Substitutions in a nanobody designed against RraB

The target is RraB, a ribonuclease E inhibitor from Paracoccaceae, possibly just one domain of the protein: MDMLTQKSETENAFREMAAQGPVPEYADVEFQFVPEGDDADWDALTEAFEELDYEVEWYQGDDANDRWIEVIVGDCPVTFDAVWTHEERLSVLAAVHGFAPRGWTLFVDAQD

The starting binder is a 112-residue nanobody: EVQLVESGGGLVQAGGSLRLSCVASGIPSNGPYAAWYRQPPGNERDWVATITVKGTNYADSVKGRFTVSRDNAKNTLYLQMNSLEPEDTATYYCWDLENFIWGQGTLVTVSS

A model of the two together, with the target as the first chain:
Amino acid sequence: MDMLTQKSETENAFREMAAQGPVPEYADVEFQFVPEGDDADWDALTEAFEELDYEVEWYQGDDANDRWIEVIVGDCPVTFDAVWTHEERLSVLAAVHGFAPRGWTLFVDAQD
Amino acid sequence: EVQLVESGGGLVQAGGSLRLSCVASGIPSNGPYAAWYRQPPGNERDWVATITVKGTNYADSVKGRFTVSRDNAKNTLYLQMNSLEPEDTATYYCWDLENFIWGQGTLVTVSS
């Protein structure tokens, strides 16, 4: 796991977002983690995330092999520091249990 | 108030060993989720190892040489470093993943 490269990618994402237009002060942030193999421990990672008070969901896509864990952080400040703090914490935990990060998405859900 | 204090750093010749300690005090519980990072001179802080309730994970550069462990009775996190190389020279930090708290660091210098 290359945390410095992942950090740079998130820095670039914020730079690109700012260039595209107004950024909300707060949003819900969804982080995705995919199993790296059949020995990924879904229960252990879910337990770790829930012990740290994260909201965790398991998802299945259209492809039987497209499965992932999502973590939702509500009303997160839309800043690099706030998002990276969660991304880094979640990513180092996920790697212990055989998951890799698949990125994050902002949702400005409470405004509507 | 929670404080983390690292100790055990020092000067060691290449091929040597050191054991670092990270002691948590104040608000209870160095929880089961913690990490070691290091900052080489002139570089960014970079991930070294993570420990959870059910597992550990290591950066490729330290796998097989470093071991993270915890003594819950002493509220202490350890990093055993063997077969040290000059590129392991850095200030080592512990990070409490539950409280988002960093220690002040302990310097490790590995001479050739």
């Amino acid at each position: 796991m290359d945390m410095l490269t992942q950090k740079s990618e998130t820095e670039n994402a914020f730079r690109e977002m700012a260039a595209q237009g107004p950024v909300p002060e707060y949003a819900d942030v969804e982080f995705q983690f995919v199993p790296e193999g059949d020995d990924a421990d879904w229960d252990a990672l879910t337990e770790a995330f829930e012990e740290l008070d994260y909201e965790v969901e398991w998802y299945q896509g259209d492809d039987a092999n497209d499965r992932w864990i999502e973590v939702i952080v509500g009303d997160c400040p839309v800043t690099f520091d706030a998002v990276w703090t969660h991304e880094e914490r979640l990513s180092v935990l996920a790697a212990v249990h055989g998951f890799a990060p698949r990125g994050w998405t902002l949702f400005v859900d409470a405004q509507d | 108030e929670v404080q983390l204090v690292e100790s055990g750093g020092g000067l060691v010749q290449a091929g040597g060993s050191l054991r670092l300690s990270c002691v948590a005090s104040g608000i209870p519980s160095n929880g089961p989720y913690a990490a070691w990072y290091r900052q080489p001179p002139g570089n960014e802080r970079d991930w070294v190892a993570t420990i959870t309730v059910k597992g550990t994970n290591y950066a490729d550069s330290v796998k097989g040489r470093f071991t993270v462990s915890r003594d819950n009775a002493k509220n202490t996190l350890y990093l055993q470093m063997n077969s040290l190389e000059p590129e392991d020279t850095a200030t080592y930090y512990c990070w409490d993943l539950e409280n988002f708290i960093w220690g002040q660091g302990t310097l490790v210098t590995v001479s050739s």

Numbering runs sequentially along each chain and follows no antibody scheme. Every structure here is a model, and every statement about binding is a prediction from a modeled interface rather than a measurement.

The site is almost entirely helical. One stretch of the target presents T85, E88 and R89, followed by hydrophobic V92, L93, A95 and V96, and then H97. Another contributes E47, A48, E51 and L52, and the N-terminus adds M1, M3, L4 and K7.

The nanobody covers this surface with CDR3 at target R89, CDR2 around target V96, and Y33 of CDR1 against target A48, E51, L52 and L93. Framework residues E44, D46 and W47 reach the target's N-terminus. Each mutant is built on, and compared with, the best design so far, called the parent.

Assessed T50→W; the binder is predicted to underperform the parent by a wide margin. In the parent, this CDR2 threonine rests against target V92 and V96. The mutant yields no reliable bound structure, so its contacts are unknown. The likely trouble is volume, since an indole needs far more room than a threonine lying close against a helix.

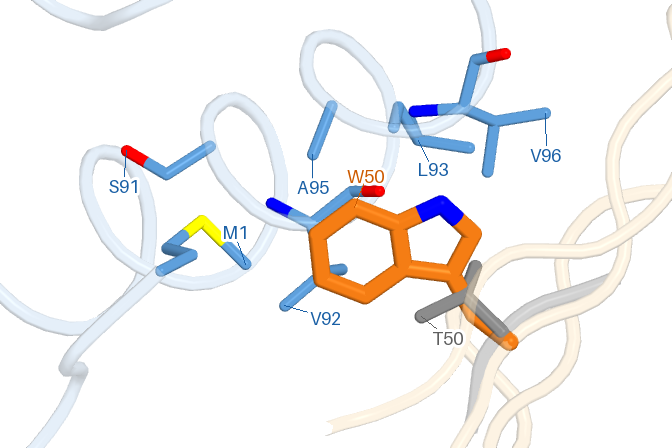
T50→W laid onto the parent's pose near target V92, L93, A95 and V96, with the old side chain gray, the new one orange and target residues blue. Only one of the repeated predictions is pictured each time, with dashes for its possible hydrogen bonds; the discussion ignores those that don't recur across predictions.

Flagging E98→P: probably much looser than the parent, by prediction. Binder E98, in CDR3, touches target L52 and hydrogen-bonds to target R89 through its backbone. With proline, the model cannot place the binder with confidence. Proline restricts backbone angles and removes the amide hydrogen, so it may prevent the loop from taking the shape that meets R89.

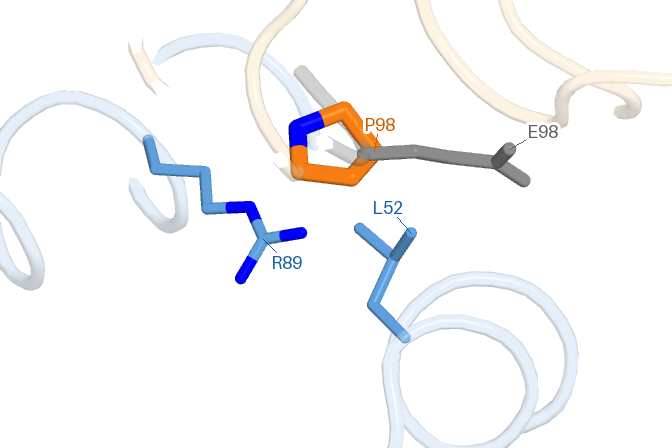
E98→P superimposed on the parent's pose, with target L52 and R89.

Scored V53→P. Predicted verdict: gain. Neither valine nor proline at this CDR2 position makes a lasting contact with the target, so contacts do not explain the result. One possibility is that proline steadies the turn between binder T52 and K54, which reach target H97 and E47 respectively. P53 is carried forward.

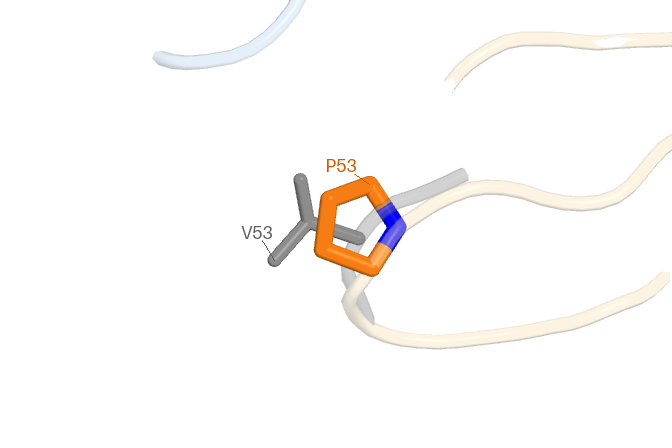
V53→P, with no target residue near enough to be drawn.

Against the target, the L97→W mutant is predicted to perform far worse than the parent. Binder L97, in CDR3, nestles among target R89, V92 and L93 while its backbone hydrogen-bonds to R89. No trustworthy complex emerges with tryptophan. A space that suits leucine is probably too small for a rigid double ring, hydrophobic though it is.

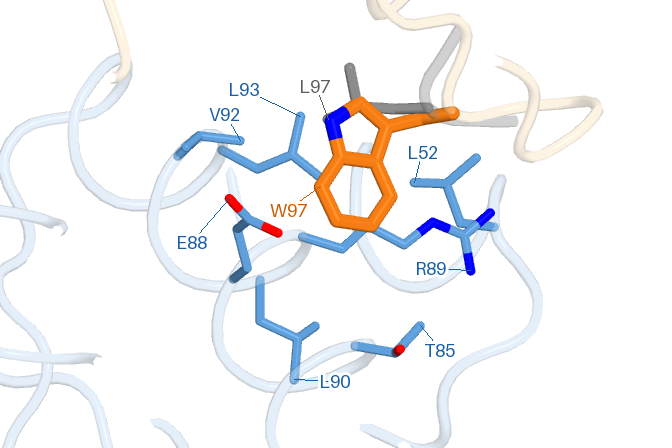
L97→W laid onto the parent's pose, among target residues including E88, R89, V92 and L93.

Assessed L97→M; the binder is expected to perform like the parent. Methionine keeps the backbone hydrogen bond to target R89 and the packing against R89, V92 and L93. Nearby, binder T50 loses touch with target V92, and binder E98 loses its backbone bond to R89. A flexible side chain of about leucine's size seems to fill the space adequately without adding anything. The parent keeps leucine.

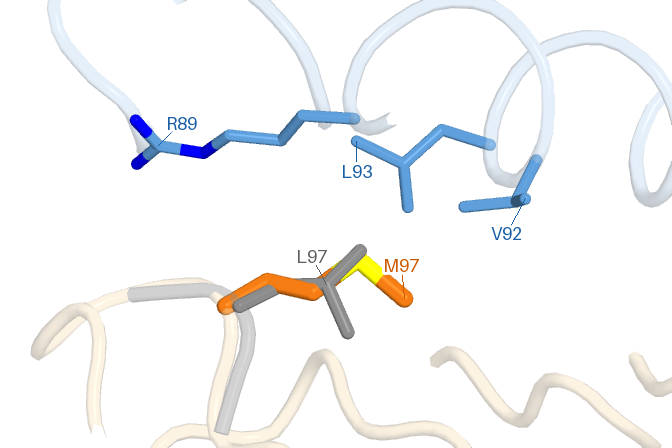
L97→M beside target R89, V92 and L93.

Flagging T52→V + N57→R: probably indistinguishable from the parent in predicted binding. Both positions are in CDR2. Valine preserves the contact with target V96 but lacks the hydroxyl that bonded to target H97. Arginine, like asparagine, lies against target A95 and V96, and it adds a salt bridge to target E36 and a hydrogen bond to the A95 backbone. Binder Y33 picks up target L52, while binder T50 loses target V92. Gains and losses may cancel, but the substitutions cannot be judged separately, and neither is kept.

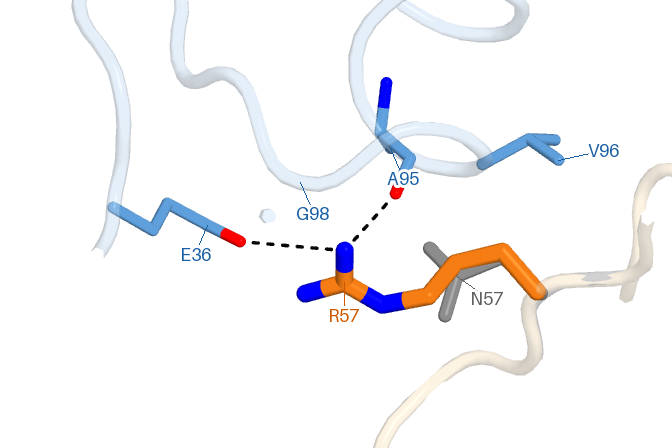
N57→R with target E36, A95, V96 and G98.

Scored T50→M. Predicted verdict: a large loss. Threonine's fit against target V92 and V96 gives way to a model with no dependable binding pose. Methionine is slimmer and more flexible than tryptophan yet fares similarly, which suggests that even a moderate increase in size is too much here.

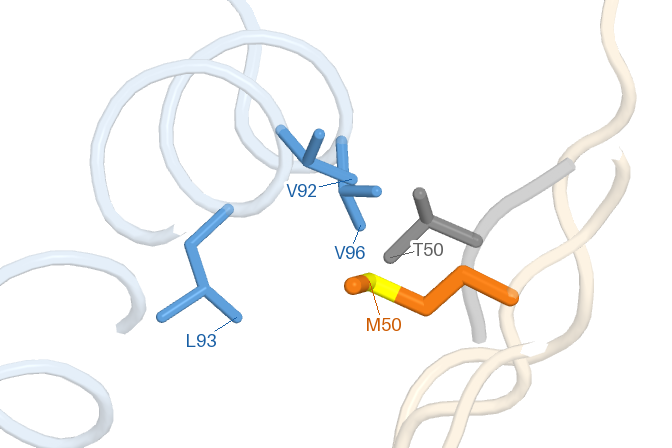
T50→M near target V92, L93 and V96.

Against the target, the Y33→S + N57→T mutant is predicted to perform worse than the parent. Binder Y33 covers target A48, E51 and L93 and hydrogen-bonds to E51, whereas serine only grazes L93. Threonine at binder position 57 retains asparagine's contacts with target A95 and V96, and binder K54 comes to lie against target H97. The lost tyrosine surface is the more obvious suspect, although the pairing leaves that unproven.

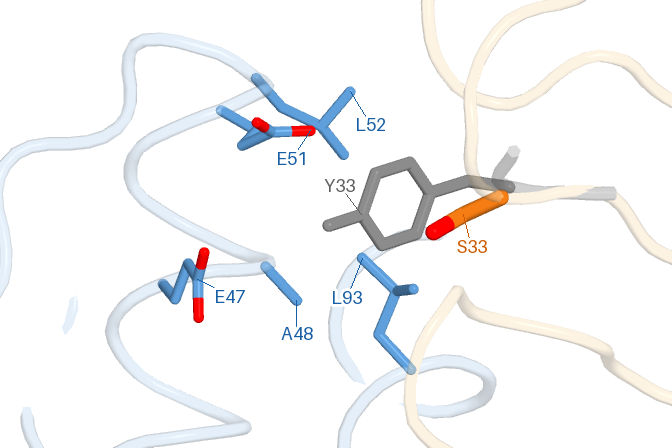
Y33→S facing target E47, A48, E51, L52 and L93.

Assessed N57→G; the binder is predicted to outperform the parent. Asparagine sits against target A95 and V96, while glycine merely brushes V96. With the side chain gone, framework W47 of the binder gains contact with A95. Removing a polar group from this hydrophobic patch may let the surfaces settle together, and glycine's backbone freedom could also help. G57 joins P53 in the parent.

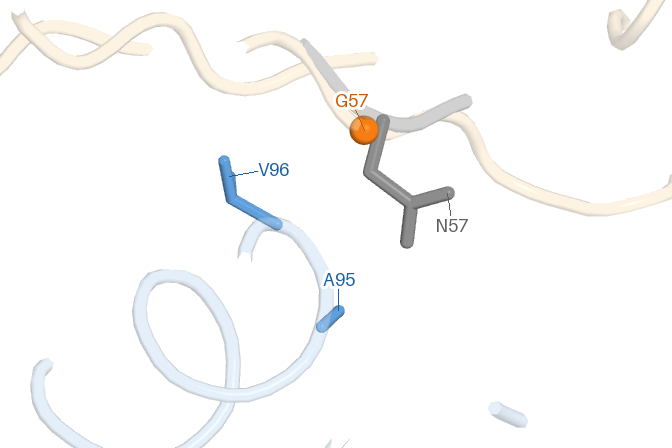
N57→G beside target A95 and V96.

Flagging T50→L: the prediction is for much looser binding than the parent's. Leucine keeps threonine's contacts with target V92 and V96 and also reaches L93, but its neighbors pay for it. Binder W47 loses target M3 and A95, and binder T52 loses target V96, while binder K54 gains target H97. The larger side chain appears to act as a wedge, touching more of the target itself while disturbing the fit around it.

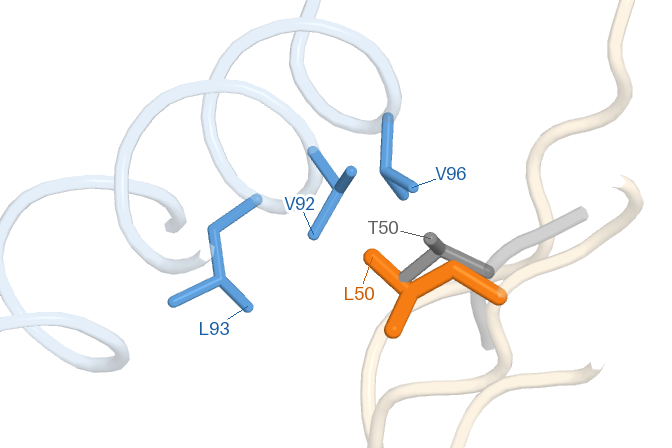
T50→L against target V92, L93 and V96.

Scored Y33→L. Predicted verdict: neutral. In this parent, the tyrosine contacts target A48, E51 and L93 without a hydrogen bond. Leucine covers the same residues and adds target L52. Elsewhere, binder E98 ends up near the like-charged target E51, and binder W95 loses target E88. Position 33 seems to need hydrophobic bulk more than an aromatic ring or a hydroxyl. Tyrosine stays.

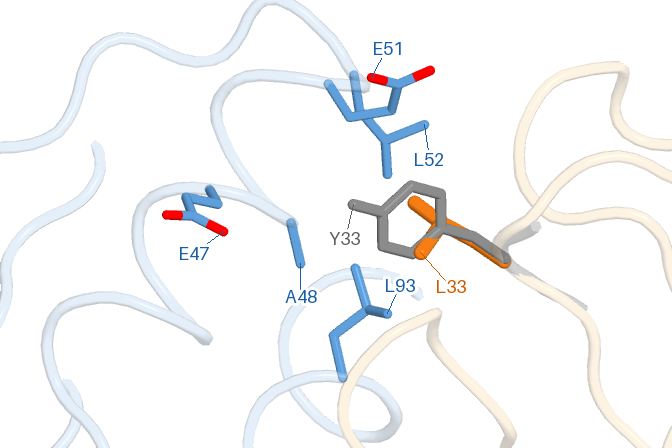
Y33→L facing target E47, A48, E51, L52 and L93.

Against the target, the T56→S mutant is predicted to perform on par with the parent. Both side chains at this CDR2 position only skim target V96. The methyl group that serine lacks apparently does little at the edge of the interface, and threonine is retained.

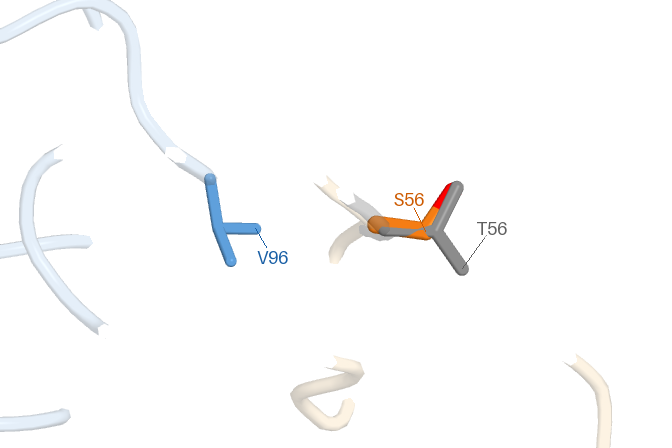
T56→S near target V96.

Assessed G57→L; the binder is predicted to fall far short of the parent. Where glycine hardly reaches target V96, leucine presses on both A95 and V96. Binder W47 loses A95 and binder T50 loses target V92. Binder T52 trades its hydrogen bond to target H97 for simple contact, and binder K54 also touches H97. Bulk here probably displaces better interactions, even when it matches the patch's hydrophobicity. The earlier arginine may have offset such a cost through its polar bonds, though it came with another substitution and was compared with asparagine.

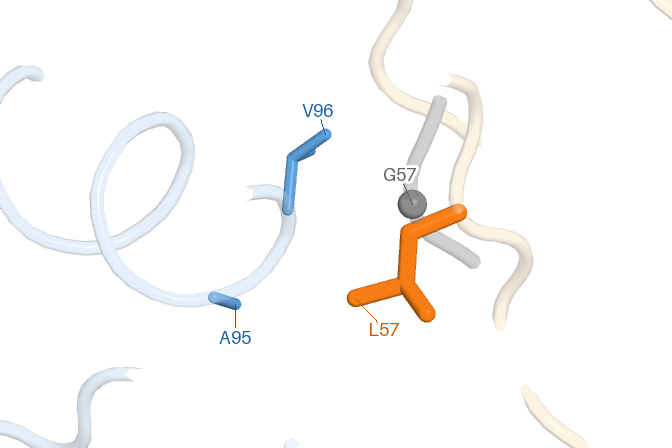
G57→L against target A95 and V96.

Flagging T50→I: expected to bind far more loosely than the parent. Isoleucine adds target L93 to threonine's contacts with V92 and V96, but binder W47 loses target A95 and binder T52 loses its hydrogen bond to target H97. Isoleucine shares threonine's branch at the beta carbon, so that shape is evidently not enough. All the replacements so far are larger and lack the hydroxyl, and either difference could matter.

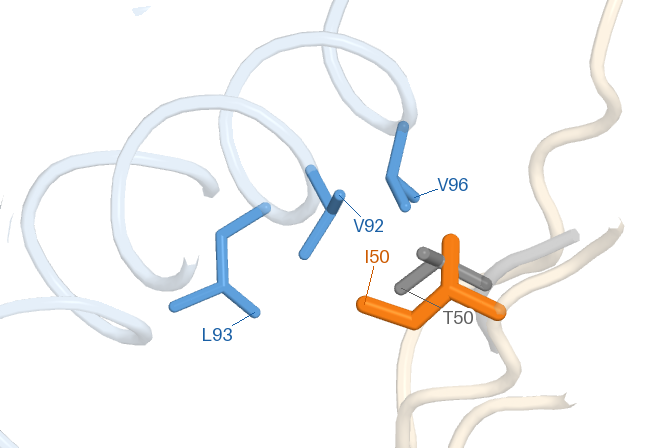
T50→I against target V92, L93 and V96.

Scored L97→G. Predicted verdict: a large loss. In the current parent, leucine contacts target R89 and L93 and makes a backbone hydrogen bond to R89. Glycine keeps none of this and has only a glancing contact with target L52. Binder Y33 shifts from target A48 and E51 to L52, binder T50 loses target V92, and binder D60 now touches target M1 and bonds to its backbone. The spread of changes suggests that the side chain at 97 helps seat the whole nanobody.

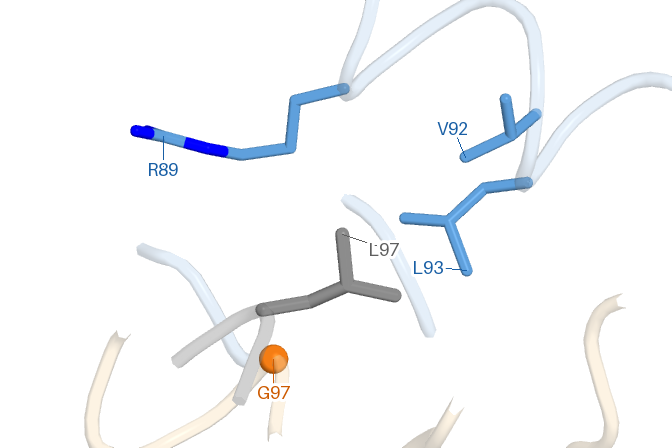
L97→G with target R89, V92 and L93.

Against the target, the G31→F + L97→I mutant is predicted to perform better than the parent. Isoleucine reproduces leucine's backbone bond to target R89 and its packing on R89 and L93. Position 31, in CDR1, has no persistent target contact as either glycine or phenylalanine. Binder Y33 gains target L52 as binder E98 loses it, and binder W95 loses target E88. These small shifts offer no clear explanation. Isoleucine might fit more snugly, or phenylalanine might reshape CDR1, but neither can be credited alone. Both are carried forward.

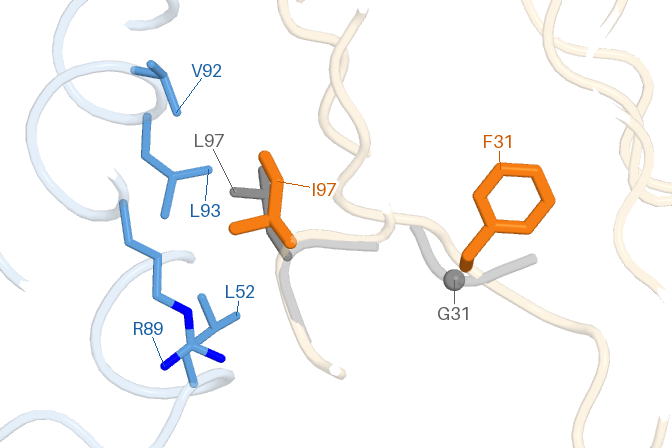
The G31→F + L97→I mutant, with target L52, R89, V92 and L93.

Assessed T56→P; the binder is predicted to underperform the parent. Proline, like threonine, makes only marginal contact with target V96. However, binder T52 loses its hydrogen bond to target H97, and binder K54 moves against that histidine. Since serine is tolerated here, the cost probably comes from proline's constraint on the CDR2 backbone. Threonine stays.

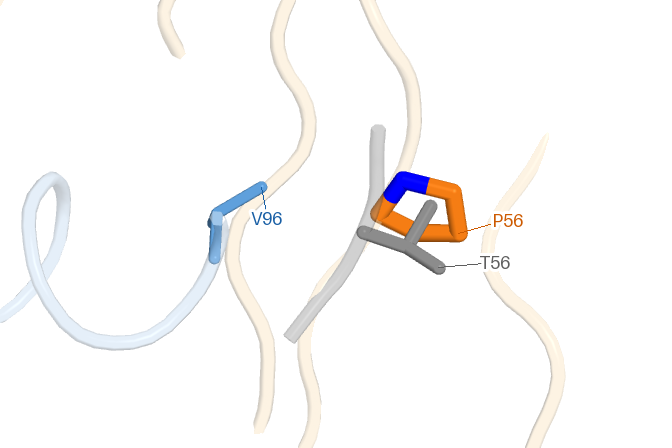
T56→P near target V96.

The best design overall carries G31→F + V53→P + N57→G + L97→I. It has a confidently modeled interface and is predicted to bind far better than the starting nanobody.

Its sequence is: EVQLVESGGGLVQAGGSLRLSCVASGIPSNFPYAAWYRQPPGNERDWVATITPKGTGYADSVKGRFTVSRDNAKNTLYLQMNSLEPEDTATYYCWDIENFIWGQGTLVTVSS

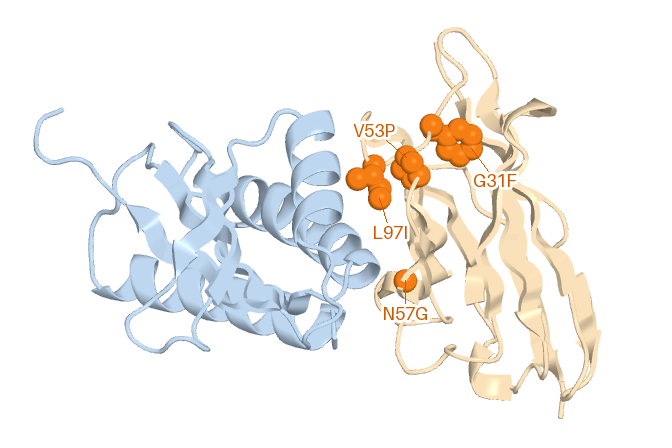
The final complex, with the target pale blue, the binder pale orange and the side chains that differ from the start as orange spheres.

The predictions favor a binder that lies close against the target helix running from T85 to H97. At binder position 97 they favor a medium-sized hydrophobic side chain on target R89 and L93: isoleucine, leucine or methionine, but not glycine or tryptophan. The backbones of binder 97 and 98 hydrogen-bond to R89, with binder W95 and F100 packed against the same arginine. Binder position 33 appears to need enough hydrophobic bulk to cover target A48, E51, L52 and L93, which tyrosine and leucine both supply.

Over target V92, A95 and V96, the models prefer small residues. Binder T50, which in the final design also hydrogen-bonds to the V92 backbone, is favored over every replacement tried, and glycine at 57 seems to leave room for binder W47 to reach A95. Polar contacts surround this center: binder T52 to target H97, binder K54 to target E47, binder Y37 to target E88, and binder E44 to target K7. The last three are never substituted, so their worth is untested.

The changes to avoid are larger hydrophobic side chains at binder 50, leucine at 57, and proline at 56 or 98, although proline is favored at 53. Against this target, an added contact is no guarantee of better predicted binding, and a side chain is best judged by what it does to the fit of its neighbors.